The target is a nuclear pore complex subunit from Flavobacteriales.

Target sequence: MQKLFIQGSKITPEISGDPESGQIQIIGRSIPENATGFYKPLLDWINSYKKEPNSKTQLSFHLDYLNSISQKIIYDILEQMVEVNSKSELIVLWKYDEDDEEILDEGKVFKSRFDLDFQLVEVPDN

Starting binder sequence: SNEPLSPETVEKLNEVTEVYHQIEDIMKKLSLVEDDLEAWLKYAKISKKLVEKVERIIEEGKLNSNYAYFVLDMVKLKHKNIKKRISIIESQ

A model of the two together, with the target as the first chain:
């Protein structure tokens, strides 16, 4: 299956997925005008990836802002990744910038709802 | 389980989702007001009622749904953040 890359913008994150390395990254800001349309390629890609996932998968989020519909879509992403976890090793990284309590607290909600290796990772300032 | 959800359960889950849309609308409105304490106090009351509404939907529907509990946790978090902002505004 092919690599996934979606260019980020001021209101949409950069998304990458590499089936050979098992690295999936979602970085930036998520307030898309059409969240379902924006995330559909990622959800379709995950639906294919989960059939024969890499032996080790790392899903990482580094978002400085996300709206409620983006939160719901991340819930849907994590729900699909439960199937990956049943077949191979999965680590989920929820990265948050130093002092960003809101992103940290959102990560805690996701962590509490999924039986996954879900790690809350502080990204320090210089 | 593979068992399909009852129509009543589906309706209750749709009601939970509608509350989630309502709290998003509140957060959008609050992003457009600066430190207007009256607006923040108004939406603190409304968001508290939305927490209670999700709790009631879960209880009445006897929902055992990870999604419903996720929505409850997120609505609670947004209400908590509204109250936290009010405290900041009041301390200025």
């Amino acid at each position: 299956m092919q690599k996934l890359f979606i260019q980020g913008s001021k209101i949409t994150p950069e998304i990458s997925g590499d089936p050979e390395s098992g690295q999936i990254q979602i970085i930036g800001r998520s307030i898309p005008e059409n969240a379902t349309g924006f995330y559909k390629p990622l959800l379709d890609w995950i639906n294919s990836y989960k059939k024969e996932p890499n032996s080790k998968t790392q899903l990482s989020f580094h978002l400085d802002y996300l709206n409620s519909i983006s939160q719901k879509i991340i819930y849907d992403i994590l729900e699909q990744m439960v199937e990956v976890n049943s077949k191979s090793e999965l680590i989920v990284l929820w990265k948050y910038d130093e002092d960003d309590e809101e992103i940290l607290d959102e990560g805690k909600v996701f962590k509490s709802r999924f039986d996954l290796d879900f790690q809350l990772v502080e990204v320090p300032d210089n | 389980s593979n068992e399909p959800l009852s129509p009543e359960t589906v309706e209750k889950l749709n009601e939970v989702t509608e509350v989630y849309h309502q709290i998003e609308d509140i957060m959008k409105k609050l992003s457009l007001v600066e430190d207007d304490l009256e607006a923040w106090l108004k939406y603190a009351k409304i968001s508290k009622k939305l927490v209670e509404k999700v709790e009631r939907i879960i209880e009445e529907g006897k929902l055992n749904s990870n999604y419903a509990y996720f929505v409850l946790d997120m609505v609670k978090l947004k209400h908590k953040n509204i109250k936290k902002r009010i405290s900041i505004i009041e301390s200025q």

All structures and binding effects described here are computed, and none has been tested by experiment.

The first variant combines F70Y and K78T and is predicted to bind far more weakly than the starting design. Originally, binder Phe70 on helix 3 rests against target Gln71, Tyr75, Val109, Phe110 and Arg113, while binder Lys78 hydrogen bonds to target Ser68 and Gln71. After the swaps, the binder cannot be placed reliably. A hydroxyl may fit poorly in this largely hydrophobic patch, and threonine may be too short to replace lysine, but the effects cannot be separated. The starting design remains the current lead.

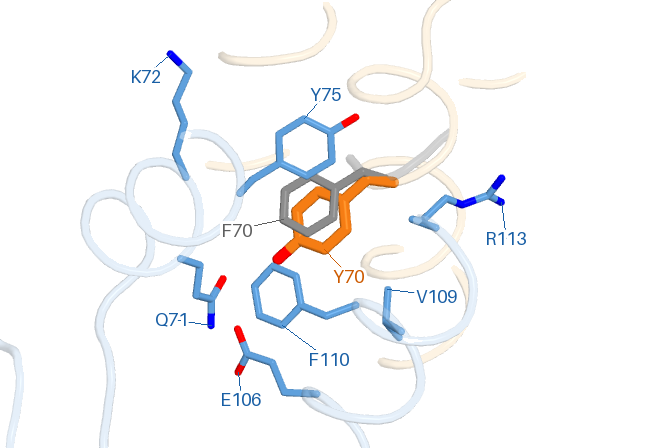
The F70Y swap, with the old side chain in gray, the new one in orange, and target Gln71, Lys72, Tyr75, Glu106, Val109, Phe110 and Arg113 in blue. In every panel, a dashed line is a polar contact in that particular model; the text counts only contacts that most of the models share.

With E24L, predicted affinity decreases sharply, and the swap is dropped. Binder Glu24, on helix 1, hydrogen bonds to both the backbone and the side chain of target Ser68. Leucine still touches that serine but can form neither bond, and binder Phe70 also loses contact with target Gln71. Packing alone appears insufficient here.

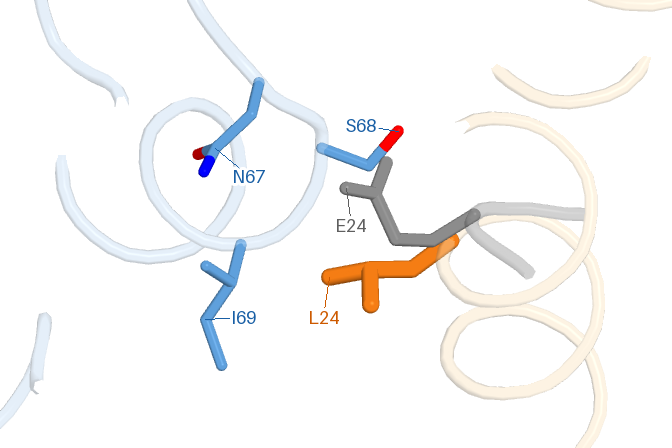
The E24L swap beside target Asn67, Ser68 and Ile69.

The pair K78E and K84D underperforms in silico by a wide margin and is discarded. Both swaps turn a positive charge on helix 3 negative. Binder Glu78 loses the lysine's hydrogen bonds and lies near target Glu106, while binder Asp84 gives up a salt bridge to target Glu101 and finds no lasting partner. Repulsion from this acidic stretch of the target is a plausible cause, though the two swaps cannot be judged separately.

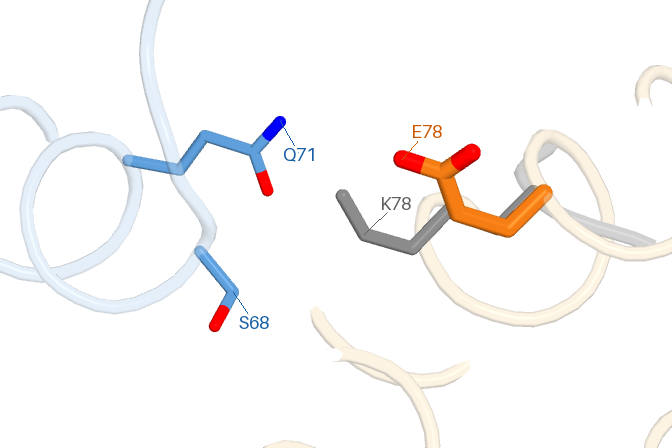
The K78E swap with target Ser68 and Gln71.

H21N is predicted to strengthen binding. Neither histidine nor asparagine at this helix 1 position makes a persistent contact with the target, so the contacts do not explain the gain. The variant becomes the current lead, and Asn21 is carried forward.

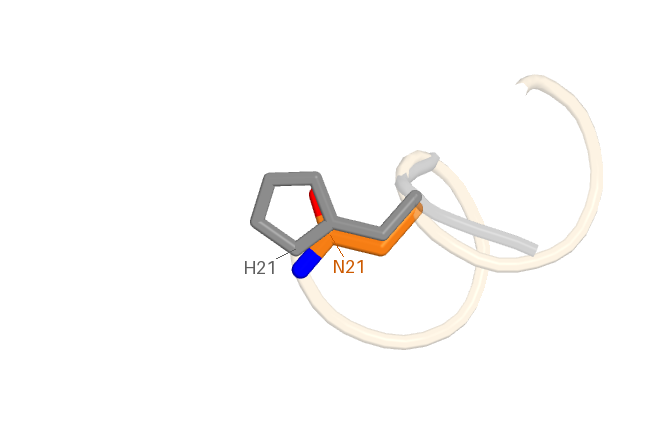
The H21N swap, with no target residue near enough to be drawn.

When F70D and D73E are made together, the modelled interface deteriorates severely, and neither is kept. In the current lead, binder Phe70 covers the hydrophobic patch, and binder Asp73 touches target Val109 and forms a salt bridge with target Arg113. The variant has no dependable bound arrangement. Since D73E preserves the charge, replacing a well-packed ring with a carboxylate seems the likelier cause, although the pair does not establish this.

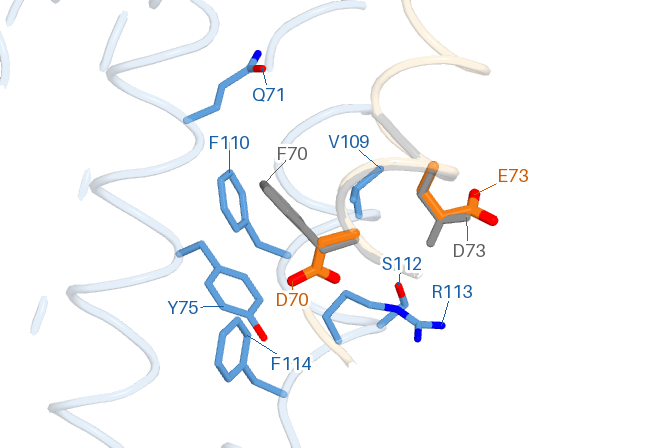
The F70D and D73E variant laid onto the earlier design's pose, with target Gln71, Tyr75, Val109, Phe110, Ser112, Arg113 and Phe114.

For Y67H, predicted binding is greatly reduced. Binder Tyr67, on helix 3, lies against target Lys72 and Tyr75 and hydrogen bonds to the latter through its own backbone. Histidine retains both interactions with target Tyr75 but loses the lysine, and the hydrogen bonds from binder Glu24 to target Ser68 also disappear. The larger ring may therefore help seat both contacting helices. The current lead keeps its tyrosine.

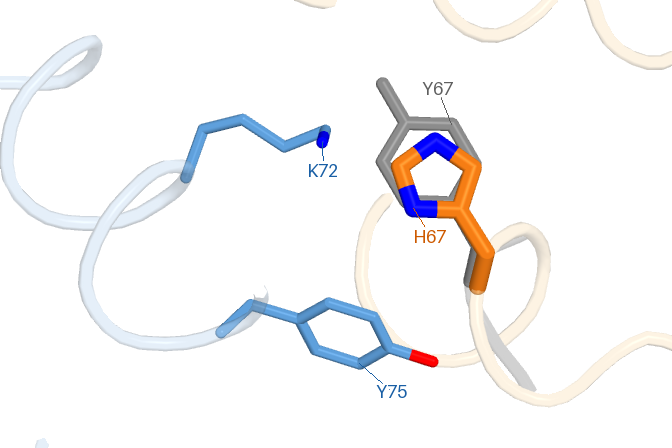
The Y67H swap next to target Lys72 and Tyr75.

The variant carrying Y20L and E24D outperforms the current lead in silico. Binder Tyr20 touches target Ser68 and hydrogen bonds to its backbone and to target Gln71, whereas Leu20 simply packs against target Ser68 and Lys72. Binder Asp24 loses the glutamate's bond to the serine side chain, but contacts target Asn67 and Ser68 and hydrogen bonds to the backbones of target Ser68 and Ile69.

Elsewhere, binder Thr17, Asn21 and Leu77 gain contacts with target Lys72, Ile69 and Val109, respectively, while binder Lys78 loses its bonds to target Ser68 and Gln71. The two smaller side chains may let helix 1 settle closer to the target, though neither can be credited individually. Both swaps join H21N in the current lead.

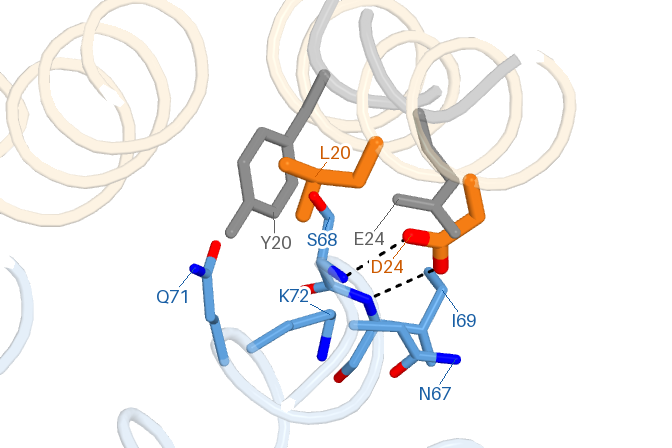
The E24D and Y20L swaps with target Asn67, Ser68, Ile69, Gln71 and Lys72.

D73Q leaves predicted binding essentially unchanged and is not adopted. Binder Gln73 still touches target Val109 and replaces the salt bridge to target Arg113 with a hydrogen bond, while binder Tyr69 loses its contact with that arginine. A neutral polar partner seems to serve about as well as a charged one.

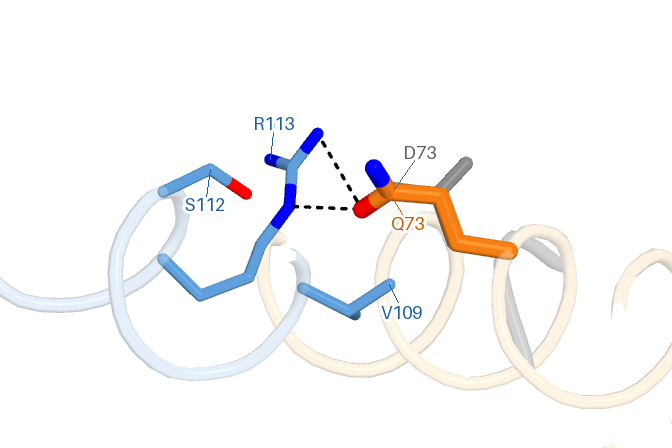
The D73Q swap near target Val109, Ser112 and Arg113.

Together, D24E and L77H are predicted to weaken binding greatly, so the current lead stands. Binder Glu24 still touches target Asn67 and Ser68 but lacks the aspartate's hydrogen bonds to the target backbone. Binder Leu77, on helix 3, spans target Asp105, Glu106 and Val109, whereas histidine contacts only Asp105, adding a hydrogen bond to it. Binder Leu20, Asn21 and Lys78 also lose interactions with target Lys72, Ile69 and Tyr65, respectively. Glutamate does form hydrogen bonds in the starting design, so any penalty for its length probably depends on its surroundings, and the histidine may contribute as much or more.

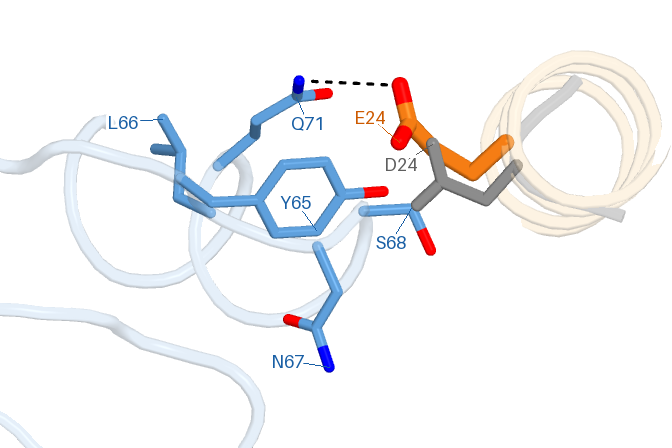
The D24E swap, with the old binder laid onto the new pose beside target Tyr65, Leu66, Asn67, Ser68 and Gln71.

N81Y performs about as well as the current lead in silico and is not retained. Both asparagine and tyrosine at this helix 3 position rest against target Glu102. There is apparently room for the ring, but it finds no additional partner.

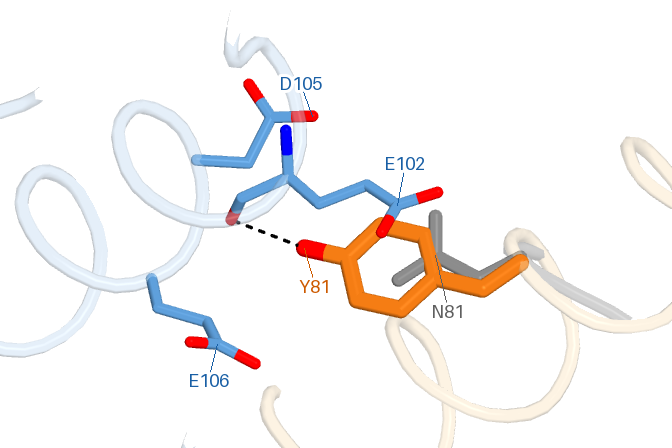
The N81Y swap with target Glu102, Asp105 and Glu106.

With I23V and F70L, predicted affinity stays roughly level. Binder Ile23, on helix 1, only grazes target Ser68, and valine makes fuller contact. Binder Leu70 loses target Gln71 but preserves the packing against target Tyr75, Val109, Phe110 and Arg113. Binder Leu20 also parts from target Lys72, and hydrogen bonds are lost from binder Asn66 to target Tyr75 and from binder Lys78 to the backbone of target Leu66. The swaps could each be neutral or could offset one another, and neither is carried forward.

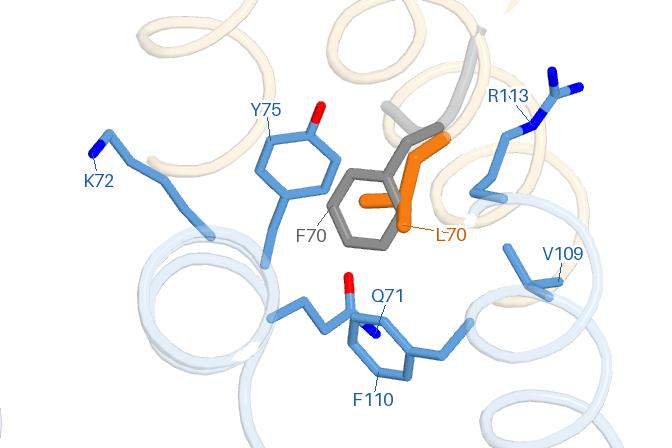
The F70L swap among target Gln71, Lys72, Tyr75, Val109, Phe110 and Arg113.

F70L alone also leaves predicted binding about the same, suggesting that I23V makes little difference. Leucine again covers the phenylalanine's patch except for target Gln71, and the links from binder Leu20 to target Lys72 and from binder Asn66 to target Tyr75 are again lost. Set beside the tyrosine and aspartate variants, this suggests that position 70 needs a nonpolar side chain, though not necessarily an aromatic one. The current lead retains Phe70.

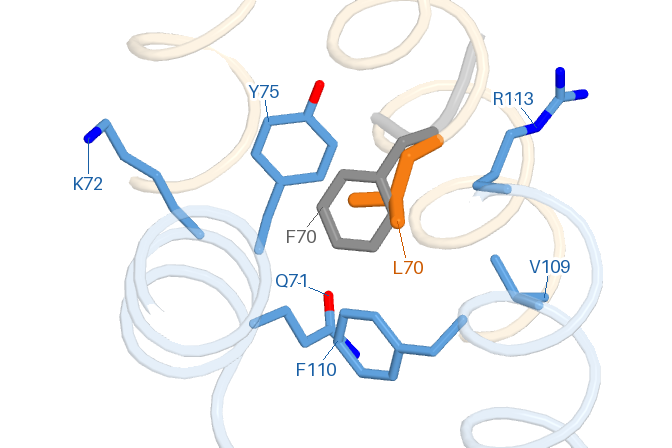
The single F70L swap with target Gln71, Lys72, Tyr75, Val109, Phe110 and Arg113.

N21Q has no appreciable effect on predicted affinity, and asparagine stays. Binder Asn21 sits against target Ile69 in the current lead, while the longer glutamine only brushes it. That contact probably contributes little.

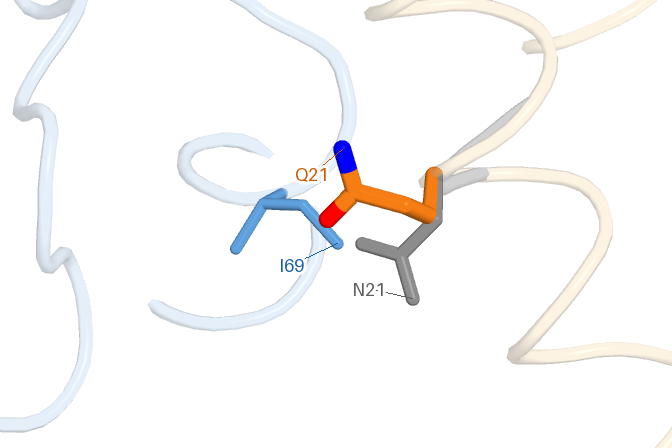
The N21Q swap beside target Ile69.

The variant with M74E and L77H underperforms heavily in silico and is discarded. In the current lead, binder Met74 on helix 3 nestles among target Gln71, Glu106, Val109 and Phe110, and binder Leu77 extends this packing toward target Asp105. With both replaced, no trustworthy model of the complex emerges. Lost hydrophobic packing and a new negative charge near target Glu106 are plausible causes, but their shares are unknown.

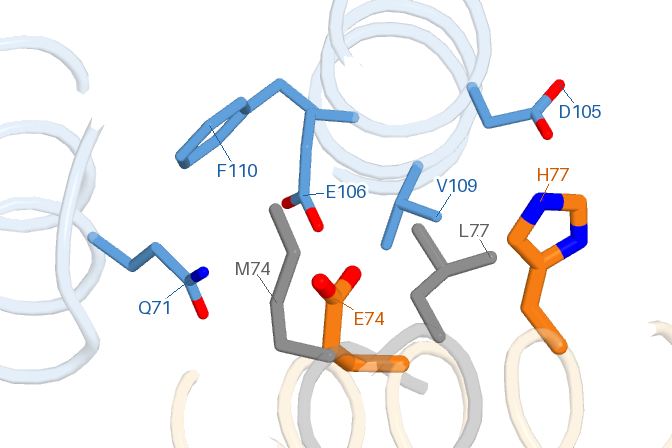
The M74E and L77H swaps with target Gln71, Asp105, Glu106, Val109 and Phe110.

When N66V and N81R are combined, the modelled interface deteriorates. Binder Asn66 touches target Arg113 and hydrogen bonds to its backbone and to target Tyr75, while valine touches both residues without bonding to either. Further along helix 3, binder Arg81 gains salt bridges to target Glu102 and Glu106 and a hydrogen bond to the Glu102 backbone. However, binder Lys78 loses its own salt bridge to target Glu106, and binder Tyr69 and Leu77 lose contact with target Arg113 and Val109, respectively. The lost hydrogen bonds, competition for the same glutamate, or both may outweigh the arginine's gains. The pair is set aside.

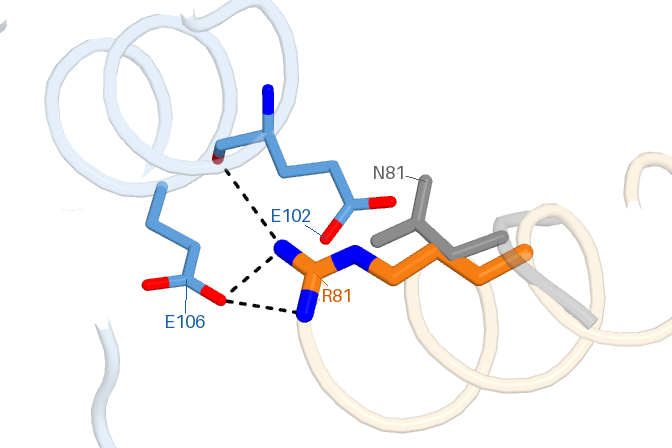
The N81R swap beside target Glu102 and Glu106.

With L20E and K78F, predicted binding is much reduced, and neither swap is kept. Binder Glu20 merely skims target Ser68, Ile69 and Lys72, giving up the leucine's packing. In the current lead, binder Lys78 hydrogen bonds to target Tyr65 and the Leu66 backbone and pairs with target Glu106, whereas phenylalanine holds no stable contact. Binder Ile23 and Met27 gain packing against target Ser68 and Tyr65, but binder Asn21 and Leu77 lose target Ile69 and Val109. Either swap could account for the decline, since each removes chemistry that appears to suit its site.

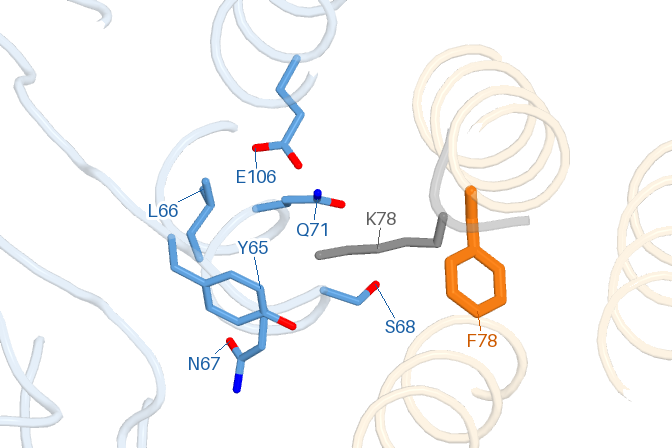
The K78F swap with target Tyr65, Leu66, Asn67, Ser68, Gln71 and Glu106.

The best design overall carries Y20L, H21N and E24D. It far outperforms the starting design in silico, and its interface is modelled with confidence.

Final binder sequence: SNEPLSPETVEKLNEVTEVLNQIDDIMKKLSLVEDDLEAWLKYAKISKKLVEKVERIIEEGKLNSNYAYFVLDMVKLKHKNIKKRISIIESQ

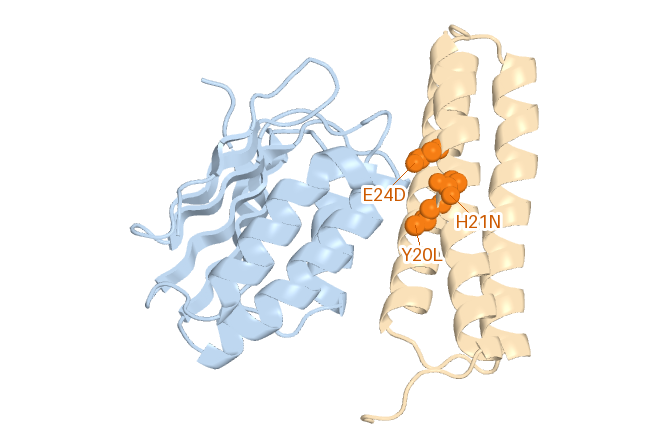
The whole final complex, with the target in pale blue, the binder in pale orange, and the side chains that differ from the start as orange spheres.

Against this target, the predictions favor a nonpolar core on binder helix 3, with phenylalanine or leucine at position 70, Met74 and Leu77 covering the surface around target Val109 and Phe110. Beside it, they favor binder Tyr67 against target Lys72 and Tyr75, and probably a hydrogen-bonding residue such as asparagine at binder position 66. On binder helix 1, the preferred combination is Leu20, an amide side chain at position 21, and Asp24 bonding to the backbone of target Ser68 and Ile69. Binder Lys78, Lys80 and Lys84 complement target Glu106, Asp105 and Glu101, while binder positions 73 and 81 tolerate glutamine and tyrosine, respectively.

The predictions argue most directly against leucine at binder position 24 and histidine at 67. On the weaker evidence of paired swaps, they also disfavor polar or charged groups in the nonpolar core, glutamate at position 20, removal of binder Lys78, and negative charges facing the target's acidic stretch.